# Designing a minibinder for a Chloroflexota virulence factor domain

Target sequence: MATLSIIWWRDIPAQVVAKDGRRSSKVVLHPRFQVAIDKAANRAGRREYNAYIAEWRKTQRPCGDDLETEVRTEAERLETEYTKHHLAELIQSGGVAGGPALPPATTSEISAT

Starting binder: GEEELIEKVEKLDMNDFDDQLLFMKIVRELAKMGLSKKAKRAIRRKAKKAEDWTGLQKEKIRDILQ

Predicted complex (target, then binder):
Amino acid sequence: MATLSIIWWRDIPAQVVAKDGRRSSKVVLHPRFQVAIDKAANRAGRREYNAYIAEWRKTQRPCGDDLETEVRTEAERLETEYTKHHLAELIQSGGVAGGPALPPATTSEISAT
Amino acid sequence: GEEELIEKVEKLDMNDFDDQLLFMKIVRELAKMGLSKKAKRAIRRKAKKAEDWTGLQKEKIRDILQ
Repeated sequence: MATLSIIWWRDIPAQVVAKDGRRSSKVVLHPRFQVAIDKAANRAGRREYNAYIAEWRKTQRPCGDDLETEVRTEAERLETEYTKHHLAELIQSGGVAGGPALPPATTSEISAT
Repeated sequence: GEEELIEKVEKLDMNDFDDQLLFMKIVRELAKMGLSKKAKRAIRRKAKKAEDWTGLQKEKIRDILQ
């Protein structure tokens, strides 16, 4: 049974992975997603090693056997849904969909984490 | 101990998300033990294989290896 996973840092997607036994395919989303994750982690004060890694999660669903097509199709959907504006909102909330805008990070705030 | 964790690191598939996350957790444990030269070499070797890391992930590993 093939499965498709989306890898998220909080509510920001980073990559799509499909697996079927030992076969796998992966797409890493456009660099703006990784930049958004870094900025959101900074904004939320979650740059400290343990805090940063604790926010990674994945979601899964069954998918078809053409793993390459499955990851490409889902990645295109995510690239369309997560516009530049949508990512900017997520950065401001520290990566929490629908969350309140957080104050900008400062050196003293981020160094404490 | 340290040798067991190093062996576990060497067996990780850095193209796999679950293994990448486990890598970061093992690196933390190795750092608590003083992060020997042997441990640093293993970490550096495996980190080179992780092509899909964020800038922050790369920064954290770079800082530990200093």

The target is a virulence factor domain-containing protein from an unclassified Chloroflexota organism, possibly just one domain of it. The site spans helical residues (including Gln34, Asp38, Tyr49, Tyr52 and Ile53), strand residues (including Ile7, Lys19, Lys26, Trp56 and Lys58) and a loop bearing Arg47. The 66-residue binder meets it with helices 2 and 4 and the loops preceding them.

All structures and outcomes here are computed, and none has been tested experimentally. Each round mutates the incumbent, the best binder so far, and is compared with it. Three-letter names denote target residues unless marked as the binder's.

## The two contact helices and their loops

In round 1, what comes of changing aspartate 16 to leucine, leucine 56 to tyrosine and glutamate 59 to leucine?

Prediction: The variant scores below the incumbent and is dropped. Neither new leucine can replace the lost salt bridges to Lys19 and Arg47. The tyrosine lies against Asp38, Arg47 and Tyr52, but the binder's backbone hydrogen bonds to Asp38 from positions 55 and 56 disappear.

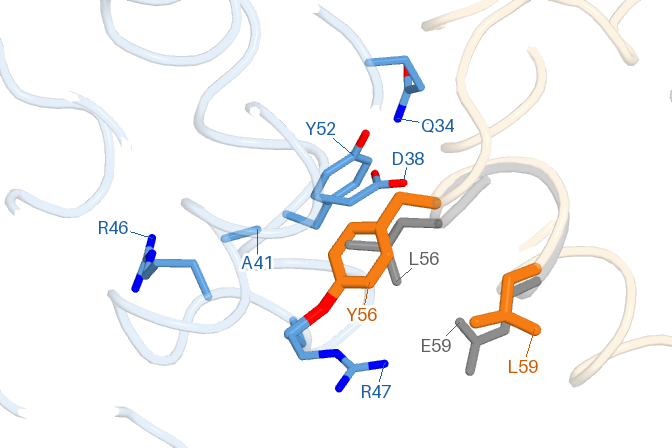
Leucine 56 to tyrosine and glutamate 59 to leucine near Asp38, Arg47 and Tyr52, with old side chains gray, new ones orange and target residues blue. The close-ups each come from a single predicted structure, whose polar contacts are dashed; the text counts only contacts that most of the models share.

Round 2 changes aspartate 16 to glutamate, leucine 21 to phenylalanine and lysine 25 to aspartate. How does it fare?

Prediction: It scores far below the incumbent. Originally, loop position 16 pairs with Lys19, while 21 and 25 in helix 2 only graze Ile53. The variant cannot be placed reliably on the target, so contacts offer no explanation.

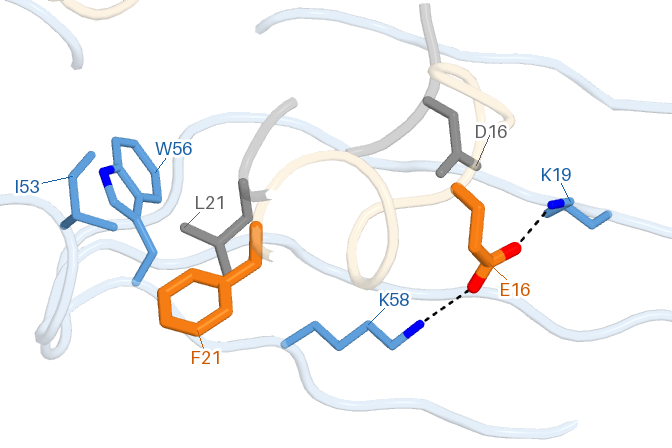
Leucine 21 to phenylalanine and aspartate 16 to glutamate, with Lys19, Ile53 and Trp56.

What follows from arginine 28 to glutamine and leucine 56 to isoleucine in round 3?

Prediction: The pair is predicted to boost binding greatly and becomes the incumbent. Glutamine keeps the Tyr49 contact and the hydrogen bond to Asn50, though it no longer packs against Asn50. Isoleucine, early in helix 4, retains leucine's contacts and adds packing against Asp38. Its branched shape may fit better, but either mutation could be responsible.

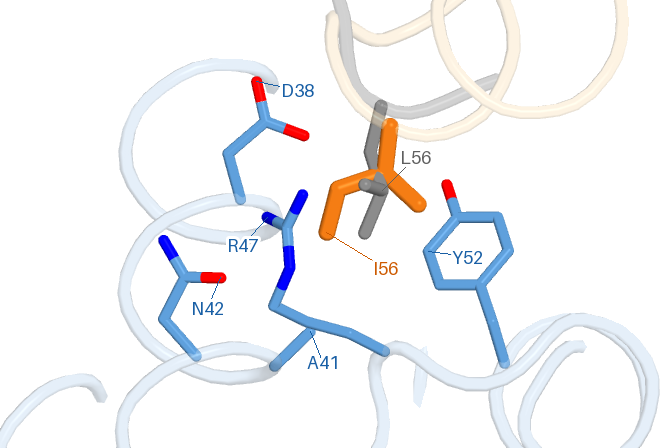
Leucine 56 to isoleucine beside Asp38, Arg47 and Tyr52.

How does round 4 turn out, with phenylalanine 17 to tyrosine and threonine 54 to asparagine?

Prediction: Binding is predicted to diminish sharply. Tyrosine keeps the ring against Ile7 and Trp56, adding contact with Lys58 and a hydrogen bond to Arg57's backbone. Threonine touches Gln34, Ile37 and Trp56 and hydrogen-bonds to Tyr52, whereas asparagine retains only Gln34. The surrounding loop also loses backbone bonds to Gln34 and Asp38, suggesting that it needs threonine's compact shape.

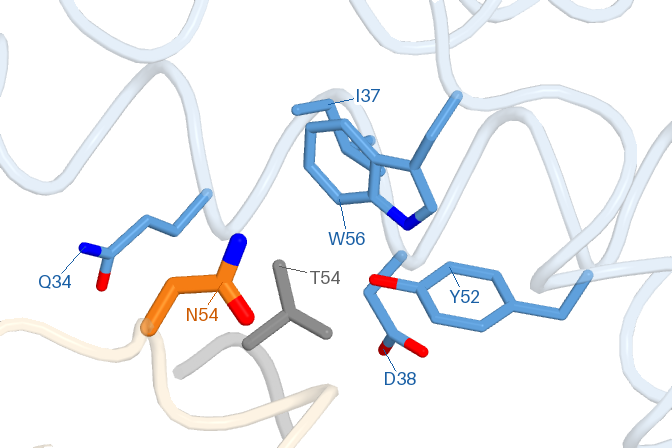
Threonine 54 to asparagine among Gln34, Ile37, Tyr52 and Trp56.

Round 5 takes glutamine 28 to lysine and glutamine 57 to methionine. What happens?

Prediction: This design scores above the incumbent and replaces it. Lysine stays against Tyr49 but gives up the Asn50 hydrogen bond. Methionine extends helix 4's contact from Tyr52 to Trp56, and a flexible nonpolar chain plausibly suits those rings better than an amide.

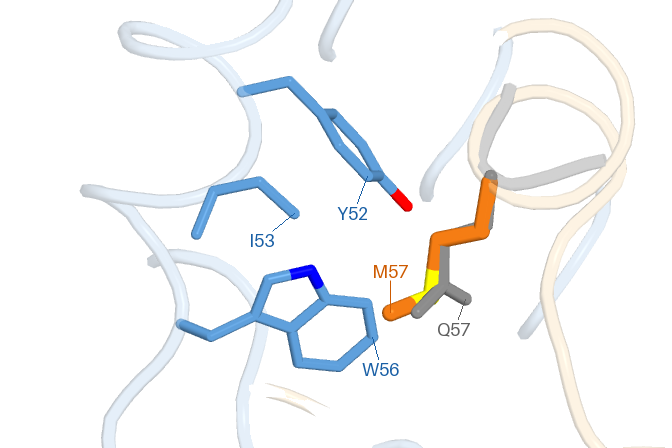
Glutamine 57 to methionine near Tyr52, Ile53 and Trp56.

## The polar rim

What do asparagine 15 to aspartate and phenylalanine 23 to tyrosine do in round 6?

Prediction: The variant scores level with the incumbent, which stays. Loop position 15 keeps its backbone hydrogen bond to Lys26 and loses a second bond, apparently at little cost. Neither ring at 23 makes lasting contact with the target.

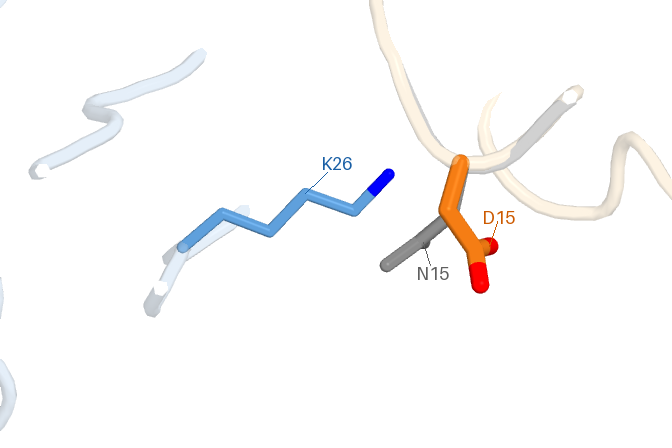
Asparagine 15 to aspartate beside Lys26.

And asparagine 15 to tyrosine with glutamate 59 to aspartate, in round 7?

Prediction: Together they are predicted to impair binding. Tyrosine preserves the backbone bond and leans against Lys26. Aspartate has glutamate's charge but, being shorter, loses the Arg47 salt bridge. Either mutation could carry the cost.

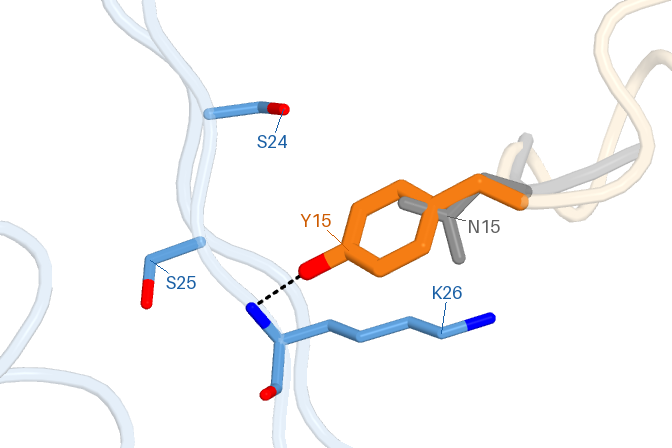
Asparagine 15 to tyrosine near Ser24, Ser25 and Lys26.

Round 8 combines aspartate 18 to glutamate, lysine 28 to arginine and glutamate 59 to arginine. Where does it land?

Prediction: It scores well below the incumbent. Position 18 still pairs with Lys58, and arginine 28 adds a salt bridge to Glu48 and a hydrogen bond to Asn50. Position 59 loses its pairing with Arg47. The added polar contacts evidently do not ensure a better design.

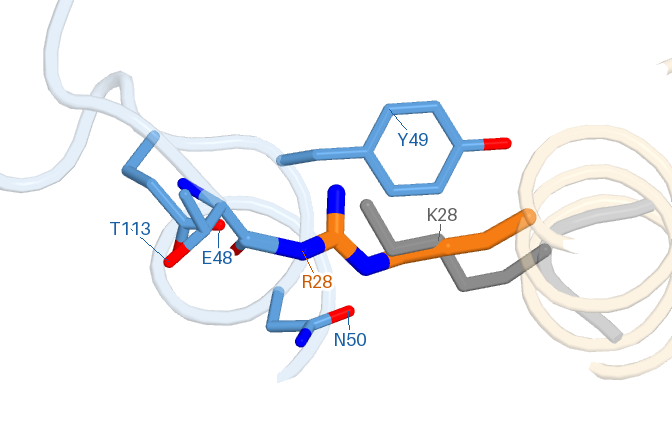
Lysine 28 to arginine with Glu48, Tyr49 and Asn50.

## The aromatic patch and its edges

What is the effect of leucine 21 to methionine, isoleucine 26 to leucine and lysine 60 to leucine in round 9?

Prediction: The trio is predicted to improve binding and is carried forward. Methionine keeps Trp56 but leaves Ile53, and position 26 stays off the interface. Leucine 60 trades a hydrogen bond with Arg47's backbone for packing against Tyr52 as well as Tyr49. Removing a positive charge near Arg47 while covering both rings may outweigh the hydrogen bonds lost at binder positions 54 and 56.

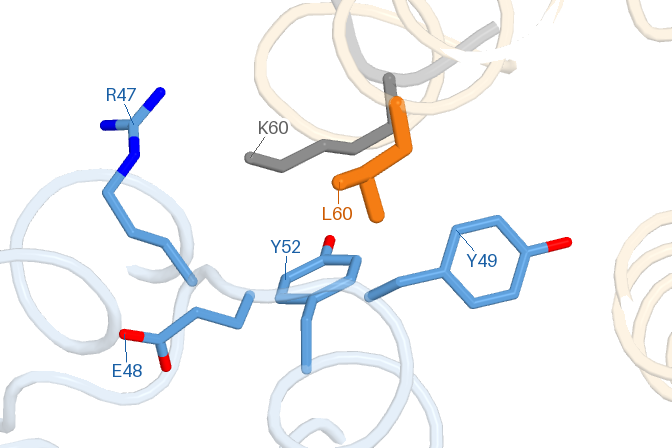
Lysine 60 to leucine beside Arg47, Tyr49 and Tyr52.

Round 10 pairs phenylalanine 17 to tyrosine with aspartate 52 to phenylalanine. What results?

Prediction: Binding is predicted to stay about the same, so the incumbent remains. Tyrosine again reaches Arg57's backbone. Phenylalanine 52 exchanges a Gln15 hydrogen bond and a Lys26 salt bridge for broad packing that includes Ala14, Val28 and Trp56, perhaps an even trade. The tolerance of tyrosine here points to asparagine 54 as round 4's likelier problem.

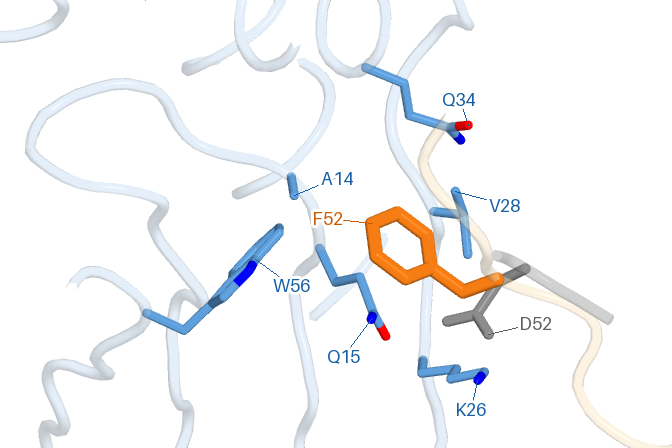
Aspartate 52 to phenylalanine among Gln15, Lys26, Val28 and Trp56.

How do methionine 21 to leucine and tryptophan 53 to phenylalanine compare in round 11?

Prediction: They score on a par with the incumbent and are not adopted. Leucine rests on Trp56 as methionine does, and loop position 53 goes from no stable contact to brushing Gln34. This suggests that methionine 21 contributes little to round 9's gain.

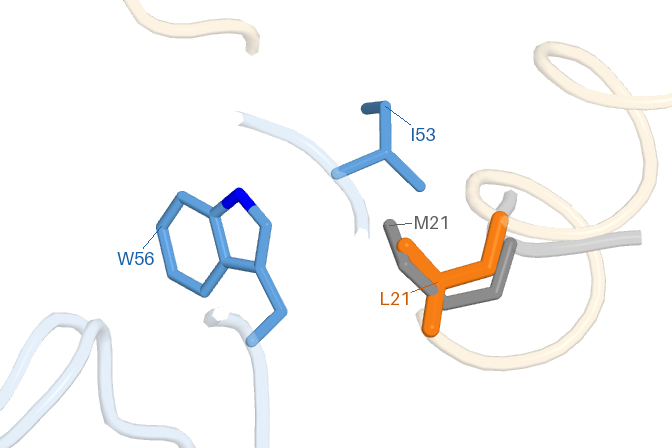
Methionine 21 to leucine near Ile53 and Trp56.

In round 12, what about asparagine 15 to histidine and glutamate 59 to lysine?

Prediction: No real change in binding is predicted, and the incumbent stands. Histidine keeps the backbone bond to Lys26. Lysine forfeits the Arg47 salt bridge, so that pairing appears dispensable here and may not explain the earlier setbacks involving position 59.

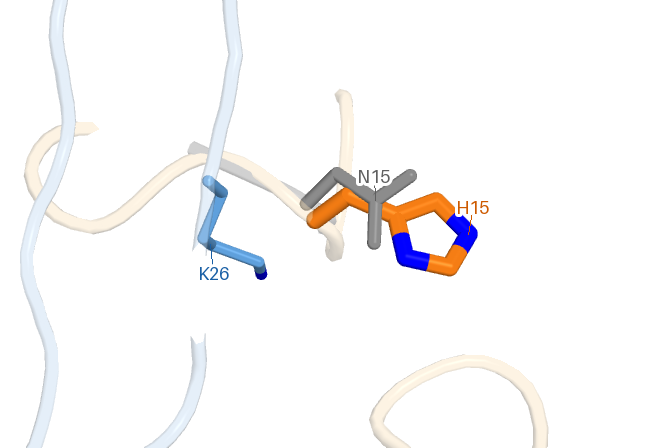
Asparagine 15 to histidine beside Lys26.

## Helix 4 against Tyr49 and Tyr52

Round 13 makes the changes aspartate 16 to leucine and leucine 60 to arginine. How does it do?

Prediction: A steep fall puts its score below the incumbent's. The Lys19 salt bridge is lost. Arginine hydrogen-bonds to Arg47's backbone and keeps Tyr49, but leaves Tyr52 and brings like charges together. Both mutations plausibly contribute.

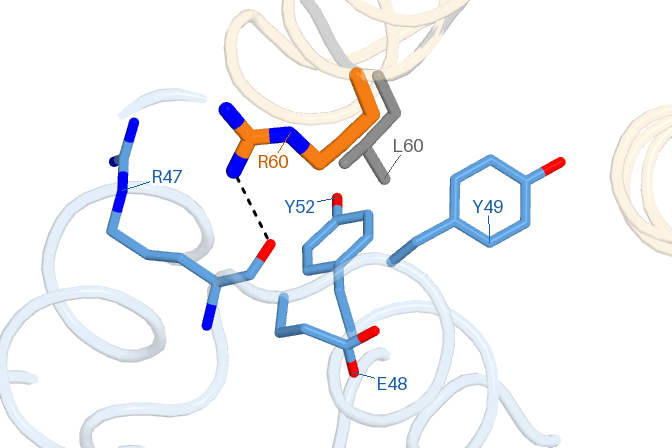
Leucine 60 to arginine near Arg47, Tyr49 and Tyr52.

What happens in round 14, with lysine 28 to threonine, methionine 57 to valine and leucine 60 to tryptophan?

Prediction: These are predicted to impair binding severely. Threonine no longer reaches Tyr49, valine keeps Tyr52 but loses Ile53, and tryptophan touches Tyr49 without Tyr52. All three thin the coverage of the hydrophobic patch, so none can be singled out.

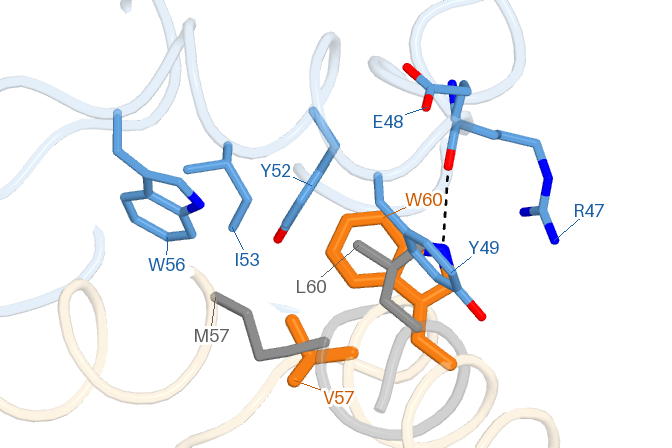
Leucine 60 to tryptophan and methionine 57 to valine, with Tyr49, Tyr52 and Ile53.

Where do methionine 21 to serine and leucine 60 to tyrosine leave round 15?

Prediction: The design scores far below the incumbent. Small, polar serine loses Trp56, and tyrosine meets only Tyr49. The binder's Met24 and Ile64 also stop packing against Tyr49, as though the larger ring displaces them.

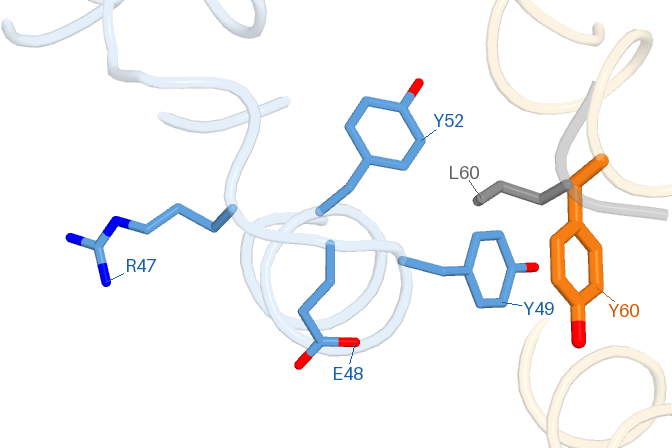
Leucine 60 to tyrosine beside Tyr49 and Tyr52.

Round 16 couples glutamate 59 to serine with leucine 60 to tyrosine. What is the outcome?

Prediction: Again, binding is predicted to diminish greatly. Serine drops the Arg47 salt bridge. Tyrosine now touches both Tyr49 and Tyr52 and hydrogen-bonds to the target's backbone, yet the binder's Ile64 again loses Tyr49. With position 59 tolerant in round 12, the bulky ring is the likelier cause.

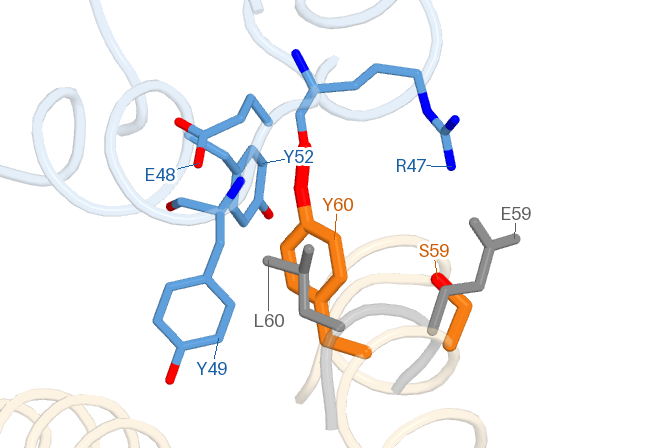
Leucine 60 to tyrosine and glutamate 59 to serine, with Arg47, Tyr49 and Tyr52.

What do leucine 60 to glutamine and isoleucine 64 to leucine bring in round 17?

Prediction: The pair scores below the incumbent. Position 64 stays against Tyr49. Glutamine bonds to Arg47's backbone but gives up Tyr52, consistent with position 60 preferring a medium-sized nonpolar side chain.

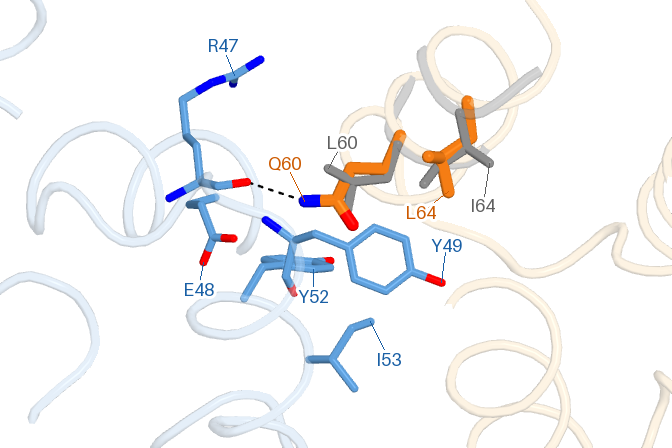
Leucine 60 to glutamine and isoleucine 64 to leucine near Tyr49 and Tyr52.

## Helix 2 and the start of helix 4

Round 18 changes aspartate 18 to glutamate, methionine 24 to glutamine and isoleucine 56 to leucine. What follows?

Prediction: The mutations are predicted to impair binding heavily, which the contacts do little to explain. The Lys58 salt bridge persists, and positions 24 and 56 keep their packing and add hydrogen bonds to Tyr49 and Asp38, respectively. The binder's Asn15 does lose its bond to Lys26. Placing a polar amide against Tyr49 and Ile53 may be costly, as may reversing a round 3 mutation.

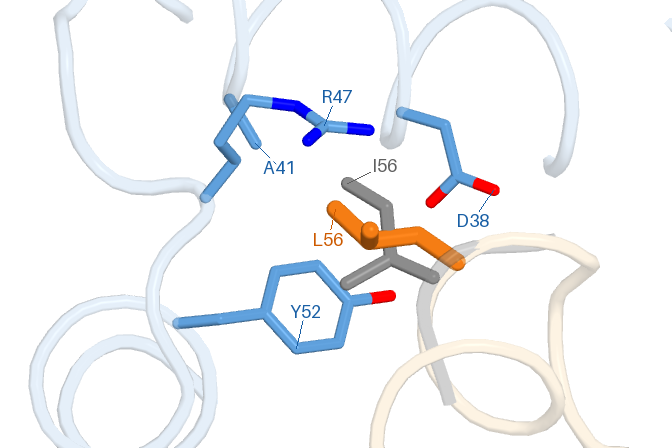
Isoleucine 56 to leucine beside Asp38, Arg47 and Tyr52.

How does round 19 fare, with phenylalanine 17 to valine and methionine 57 to isoleucine?

Prediction: It scores far below the incumbent, and the binder shifts on the target. Valine touches Ile7 and the target's Val17 but loses Trp56 and Lys58. Isoleucine leaves Tyr52 and Ile53 for Trp56, while binder positions 24 and 28 stop packing against Tyr49. The ring and the long methionine may both help fix the binder's position.

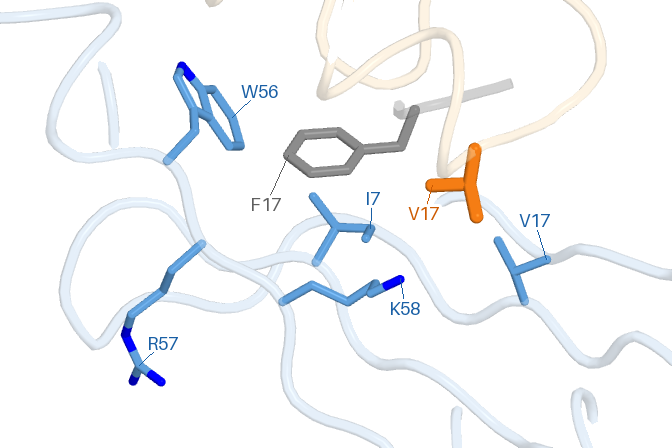
Phenylalanine 17 to valine among the target's Ile7, Val17, Trp56 and Lys58.

## The interface as a whole

The best design is round 9's, which includes mutations from rounds 3 and 5. It scores far above the start, with a confidently predicted interface.

Final binder: GEEELIEKVEKLDMNDFDDQMLFMKLVKELAKMGLSKKAKRAIRRKAKKAEDWTGIMKELIRDILQ

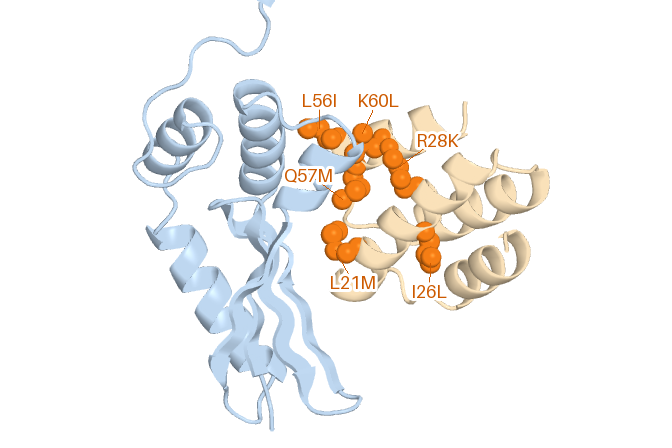
The final complex, with the target pale blue, the binder pale orange and side chains that differ from the start as orange spheres.

What does this target want from a binder?

The predictions favor nonpolar coverage of Tyr49, Tyr52, Ile53 and Trp56. On the binder, that means an aromatic ring at 17, leucine or methionine at 21, methionine at 24 and 57, leucine at 60 and isoleucine at 64. Isoleucine 56 fits beside Asp38 and Arg47, threonine suits loop position 54, and lysine or glutamine at 28 reaches Tyr49. Aspartates 16 and 18, paired with Lys19 and Lys58, are worth keeping, while positions 15, 52 and 59 accept some substitutions.

The predictions disfavor charged, polar or bulky aromatic residues at 60, shorter side chains at 17, 21, 28 and 57, and hydrogen bonds gained at the expense of packing. Because every round combines mutations, these single-position preferences remain inferences.